# Swaps in a minibinder against a DUF4254 domain-containing protein

The target was a bacterial DUF4254 domain-containing protein, possibly a single domain of it.

Target sequence: MAETLGSLVDKLSIKNLRIWHLDEALEDAETPALKREELQTKRDLADRQRQELAKEIDSFLGAALRGEVRIRDEKIKMYTNTNVSSSSAIKELGNAVSELAFRNIKLWHLEDEVRRTDLPDAVIVQTKRKIDATNQERNDLMDKVDEILSNHTNSHGGNG

The starting binder, 94 residues long: GKKRKEIRKLFRKFMRVASEGMKDPEIKKELKEILKKIFEILKNSPEFQEYLEKVVGPENAGSIDAAADAFVEGGLFLSFLELMNKAMKFLKND

Predicted structure:
């Protein structure tokens, strides 16, 4: 398996932003008719890929967390202290996933800003530095998502 | 159509405003107001109502204010990106 949960969330975020760009182009009255057919084909493919990514993430996450949550939910009244630890780990994973999606939104904004204005060279350089930093944060968050999931799985699998 | 162009401007504005300072309370207030406008445009779609109940729960989905608050305070950015694309299907009118 070449995909990780972090990479799947990243791809889903990017795919949604790609579809957004394609829809903007399709709604633009100045887009040539021949180009519209090409854009529509790309948009339809991107949406199928987005749906498959969403299903893959749900399956990946559900297999790892739904099983644990389902087991602990059935015993939650009997193991309250243990469930607090598990609940914290689930919240930590959700926060990391959200922060990763946010970094892709931030990258969209920074890249759009650089393209849409005739900025002084110094501002362009500063914005490109912010893009580089945000890309590093995005990569770190992908790793963090994977690390949180791995740590949660290892804790339930014993000393491993 | 006109609703599709309006909602696109609102989604774009949300992303710009969020990128400027998500943790600032004044920014959060602005984000909430943008989401309320988006939800108002979508409110008559049964598919939107079903989606909203799934994302924020039935207790929050019955009020545009409560749903917008749940999105912003919960930091539901992945759900926001998904809504961006689902909204076009919810808006079948031109």
């Amino acid at each position: 398996m070449a995909e990780t949960l972090g990479s799947l969330v990243d791809k889903l975020s990017i795919k949604n932003l790609r579809i957004w760009h394609l829809d903007e182009a399709l709604e633009d009255a100045e887009t040539p008719a021949l180009k519209r057919e090409e854009l529509q084909t790309k948009r339809d493919l991107a949406d199928r890929q987005r749906q498959e990514l969403a299903k893959e993430i749900d399956s990946f996450l559900g297999a790892a967390l739904r099983g644990e949550v389902r087991i602990r939910d059935e015993k939650i009244k009997m193991y309250t202290n243990t469930n607090v630890s598990s609940s914290s780990a689930i919240k930590e994973l959700g926060n990391a996933v959200s922060e990763l999606a946010f970094r892709n939104i931030k990258l969209w904004h920074l890249e759009d800003e650089v393209r849409r204005t005739d900025l002084p060279d110094a501002v362009i350089v500063q914005t490109k530095r912010k893009i580089d930093a945000t890309n590093q944060e995005r990569n770190d968050l992908m790793d963090k998502v994977d690390e949180i999931l791995s740590n949660h799985t290892n804790s339930h699998g014993g000393n491993g | 159509g006109k609703k599709r162009k309006e909602i696109r401007k609102l989604f774009r504005k949300f992303m710009r405003v969020a990128s400027e300072g998500m943790k600032d309370p004044e920014i959060k207030k602005e984000l909430k107001e943008i989401l309320k406008k988006i939800f108002e445009i979508l409110k008559n779609s049964p598919e939107f109502q079903e989606y909203l109940e799934k994302v924020v729960g039935p207790e929050n989905a019955g009020s545009i204010d409560a749903a917008a608050d749940a999105f912003v305070e919960g930091g539901l950015f992945l759900s926001f990106l998904e809504l961006m694309n689902k909204a076009m299907k919810f808006l079948k009118n031109d």

The site lay mostly on helices. It offered a hydrophobic surface, including target L12, W20, F102, I105 and W108, alongside the acidic E24, E27 and D112 and the basic R50. The binder met it mainly with helices 1 and 6.

All structures and binding outcomes here were computed, not measured. Each variant was made from the best design so far, called the reference, and compared with it.

## R12W

Binder R12, on helix 1, formed salt bridges with target E24 and D112 and lay against W108. Tryptophan scored far below the reference. No reliable binding pose emerged, probably because a neutral ring could not pair with the two acids.

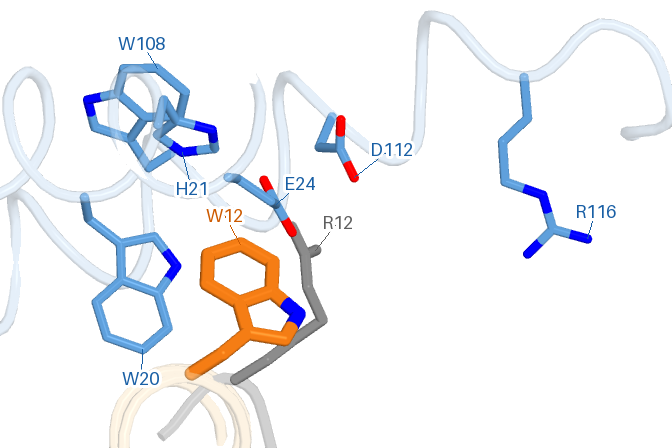
R12W near target E24, W108 and D112, with the old side chain gray, the new one orange and target residues blue. Each close-up shows one of several predicted models, with close polar atoms joined by dashes; a bond that most other predictions lack is treated as absent in the text.

## R12M

Methionine replaced the same arginine between target E24 and D112. The swap was predicted to be very harmful, and the binder's placement became uncertain. Since a flexible chain fared as poorly as a bulky ring, lost charge seemed a likelier cause than size.

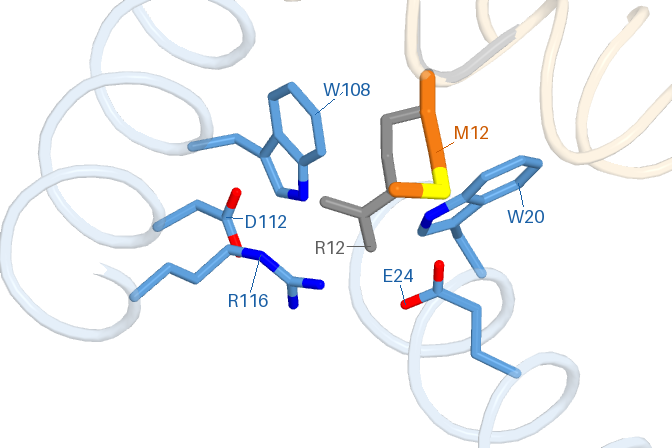
R12M laid onto the earlier design's pose, with target E24, W108 and D112.

## A18L

Binder A18, on helix 1, only grazed target F102. Leucine scored above the reference and was carried forward. It reached both F102 and I105, suggesting that it filled hydrophobic space alanine had left open. The gain came even though binder R8 lost its salt bridge to target D23, and binder F77 lost contact with target A101 and I105.

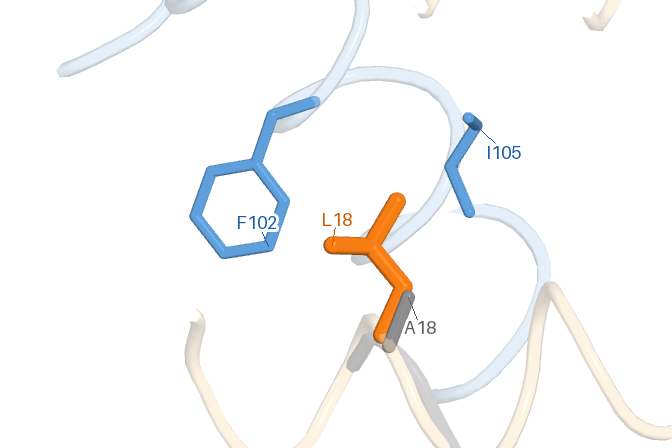
A18L beside target F102 and I105.

## K86W

On helix 6, binder K86 held its positive charge close to target R50. Tryptophan was predicted to be helpful, and the reference now carried A18L and K86W. W86 made no steady target contact, so relief of repulsion was the likely benefit. Elsewhere, binder R4 gained packing against target E27.

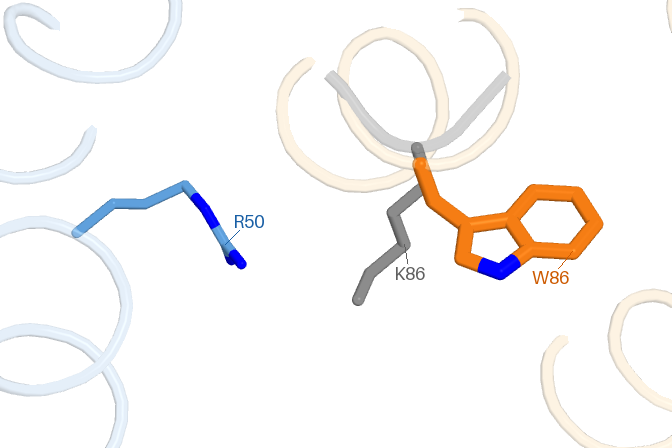
K86W with target R50.

## F11L

Binder F11, on helix 1, rested against target W20. With leucine there, the variant fell far below the reference. The complex could not be modelled with confidence; leucine may have been too small to replace a broad aromatic face.

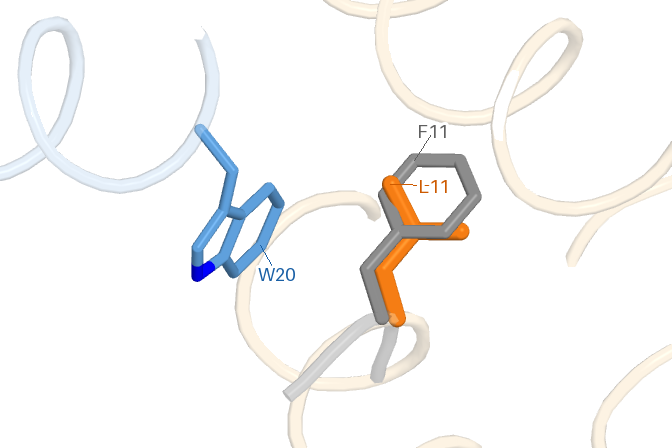
F11L beside target W20.

## L18F

Binder L18, which touched target F102 and I105, became phenylalanine. This was predicted to be strongly harmful, leaving no dependable pose. With leucine ahead of both alanine and phenylalanine, the space appeared to suit a medium aliphatic side chain.

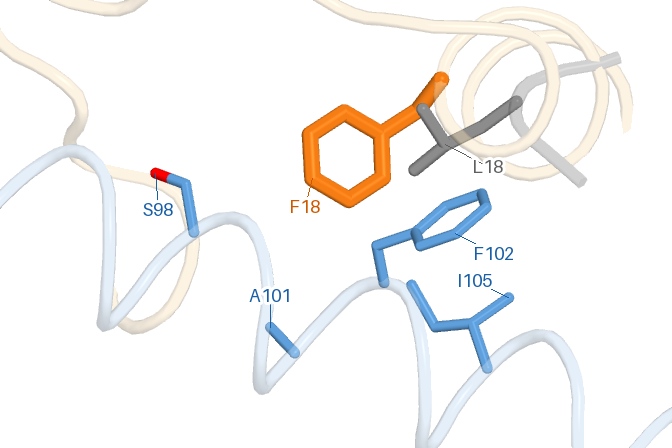
L18F among target S98, A101, F102 and I105.

## N85H

Binder N85, on helix 6, lay against target I19 and R50 in the reference. Histidine scored far lower. It packed against target D47 and R50 and hydrogen-bonded to both, but the binder shifted, so these contacts may have come at the expense of the wider fit.

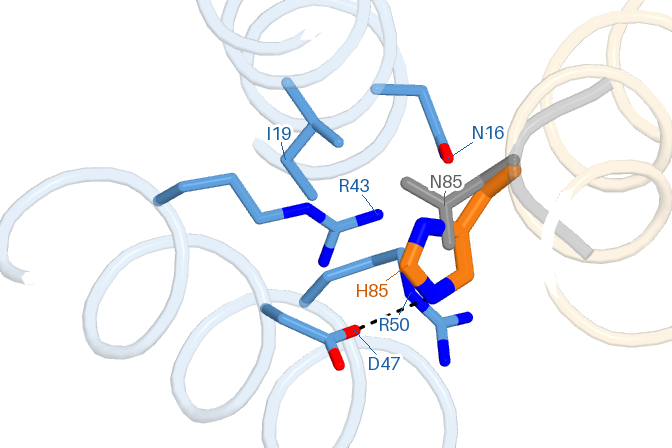
N85H with target I19, D47 and R50.

## M84L

Binder M84 contacted target W20 from helix 6. Leucine was predicted to do considerable harm. It still touched W20, and binder N85 gained hydrogen bonds to target N16, but the pose moved. A branched side chain perhaps could not settle against the ring as flexible methionine had.

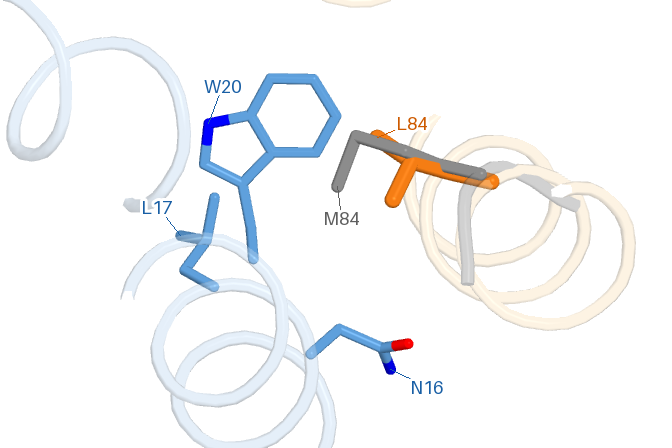
M84L near target N16, L17 and W20.

## S79Q

Binder S79, on helix 6, hydrogen-bonded to E74 in a target loop. Glutamine was predicted to be harmless, scoring about level with the reference, which kept serine. Q79 found no lasting partner, suggesting that the bond contributed little.

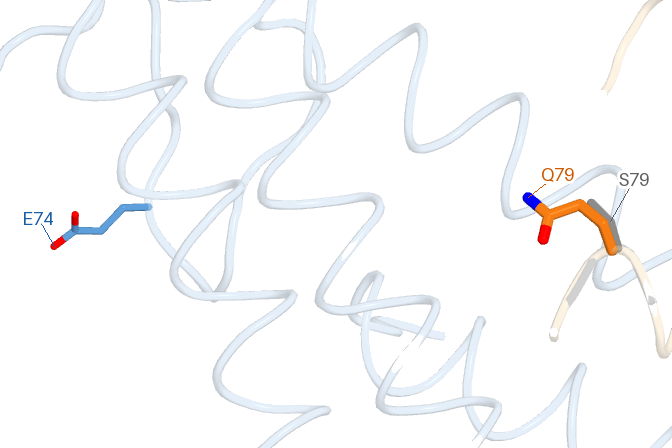
S79Q with target E74.

## S19Y

On helix 1, binder S19 sat against target H109. The tyrosine variant scored far below the reference and had no convincing pose. The large ring probably lacked room where serine had fitted.

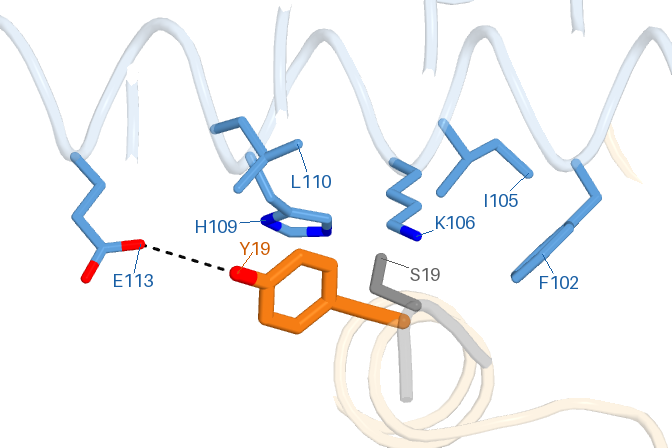
S19Y near target I105, K106 and H109.

## L76E

Binder L76, in a loop, had no consistent contact with the target. Glutamate was predicted to be very harmful, and no reliable complex resulted. Direct contacts did not explain this, though a charge may have unsettled the loop, where binder G75 made a backbone hydrogen bond to target S98.

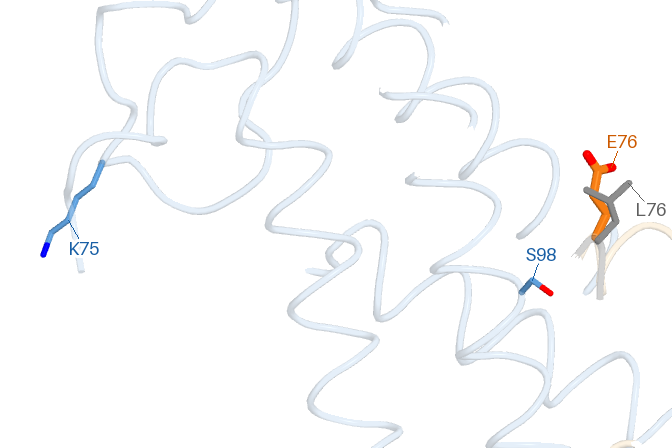
L76E with target K75 and S98.

## R4H

Binder R4, on helix 1, packed against target E27 and formed a salt bridge with it. Histidine put the design far below the reference. The packing survived but the bridge did not, so the shorter, mostly neutral side chain probably cost a useful charge pair.

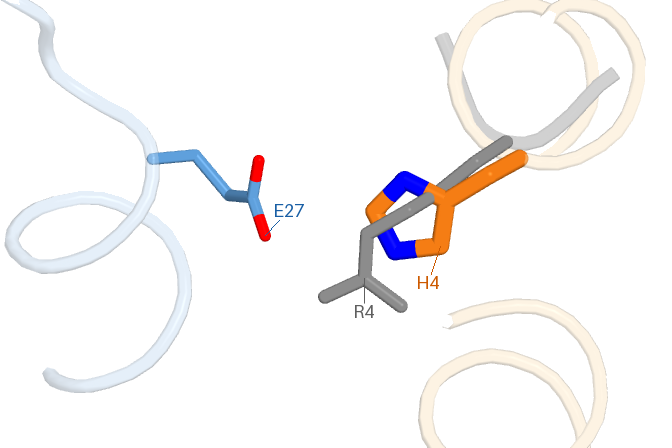
R4H beside target E27.

## F77T

Binder F77, on helix 6, leaned on target F102. Threonine was predicted to be highly harmful. It hydrogen-bonded to target S98 and touched S98 and A101. Among other changes, binder K23 gained a salt bridge to target E99, while binder R12 and R16 lost their packing on target W108. The new contacts apparently could not make up for those lost with aromatic rings.

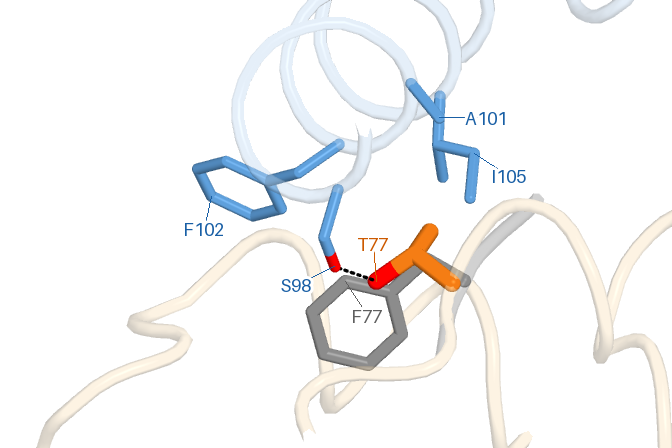
F77T among target S98, A101, F102 and I105.

## N85E

Glutamate replaced binder N85, next to target I19 and R50. The variant scored far below the reference and could not be placed confidently, despite the nearby positive charge. As histidine had also done poorly, the position seemed to favor asparagine's compact amide; repulsion from target D47 may have added to the cost.

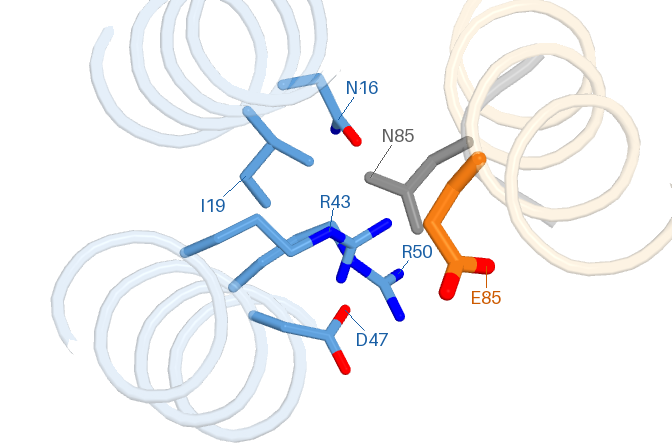
N85E with target I19, R43, D47 and R50.

## V55A

Binder V55, on helix 3, made no persistent target contact. Trimming it to alanine was predicted to be very harmful. A55 made none either, but binder R4 and R16 lost packing on target E27 and W108, respectively, while binder L78 and N85 gained contacts. The cause was unclear, possibly a change in the binder's internal packing.

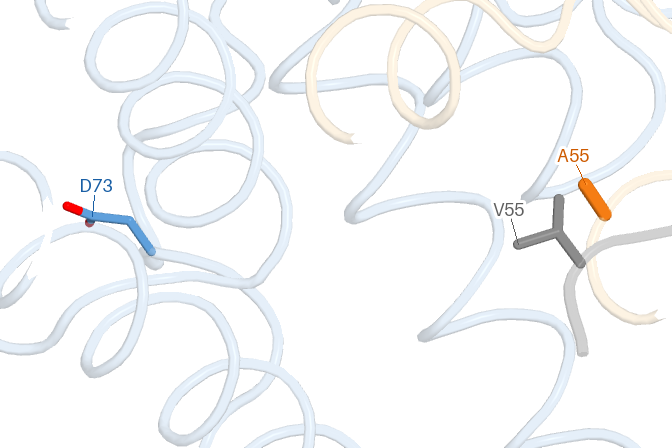
V55A with target D73.

## E82H

Binder E82, on helix 6, touched target L12, hydrogen-bonded to N16 and formed a salt bridge with R50. Histidine scored far below the reference. It merely brushed N16 and R50, and binder R4 and R16 again lost packing. Removing the acid opposite R50 was the likeliest cause.

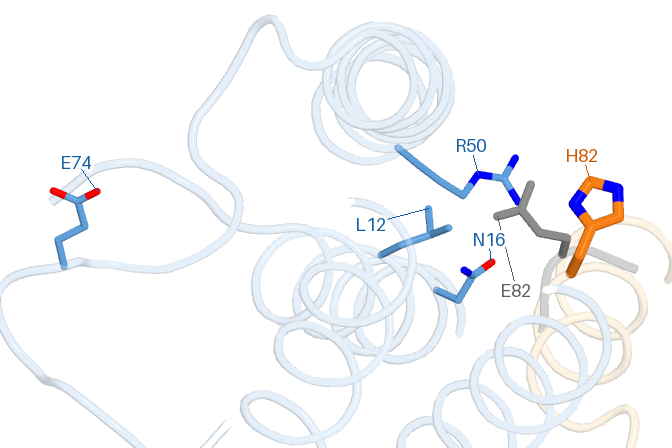
E82H near target L12, N16 and R50.

## A18L with K86W

The best design carried A18L and K86W. It scored far above the starting binder, and its interface was predicted with confidence.

Final sequence: GKKRKEIRKLFRKFMRVLSEGMKDPEIKKELKEILKKIFEILKNSPEFQEYLEKVVGPENAGSIDAAADAFVEGGLFLSFLELMNWAMKFLKND

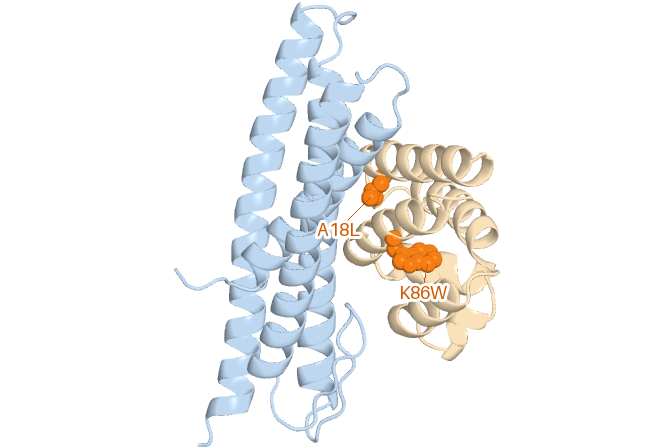
The whole final complex, target pale blue and binder pale orange, with the A18L and K86W side chains as orange spheres.

## What this target wants from a binder

The predictions favored closely fitted hydrophobic side chains: binder F11 and M84 against target W20, an aromatic F77 against target F102, and a medium-sized L18 against target F102 and I105. Binder M15, L78 and L81 also covered hydrophobic surface, though they were never swapped.

Around these, the models preferred complementary charges, with binder R4 facing target E27, binder R12 facing target E24 and D112, and binder E82 facing target R50. Neutral tryptophan did better than lysine at binder position 86, also near R50. Small polar residues suited binder positions 19 and 85, while position 79 tolerated glutamine.

The predictions argued against removing those salt bridges, putting rings at binder positions 18, 19 or 85, or treating hydrophobic residues as interchangeable. They also favored keeping binder V55 and L76, even though neither steadily touched the target.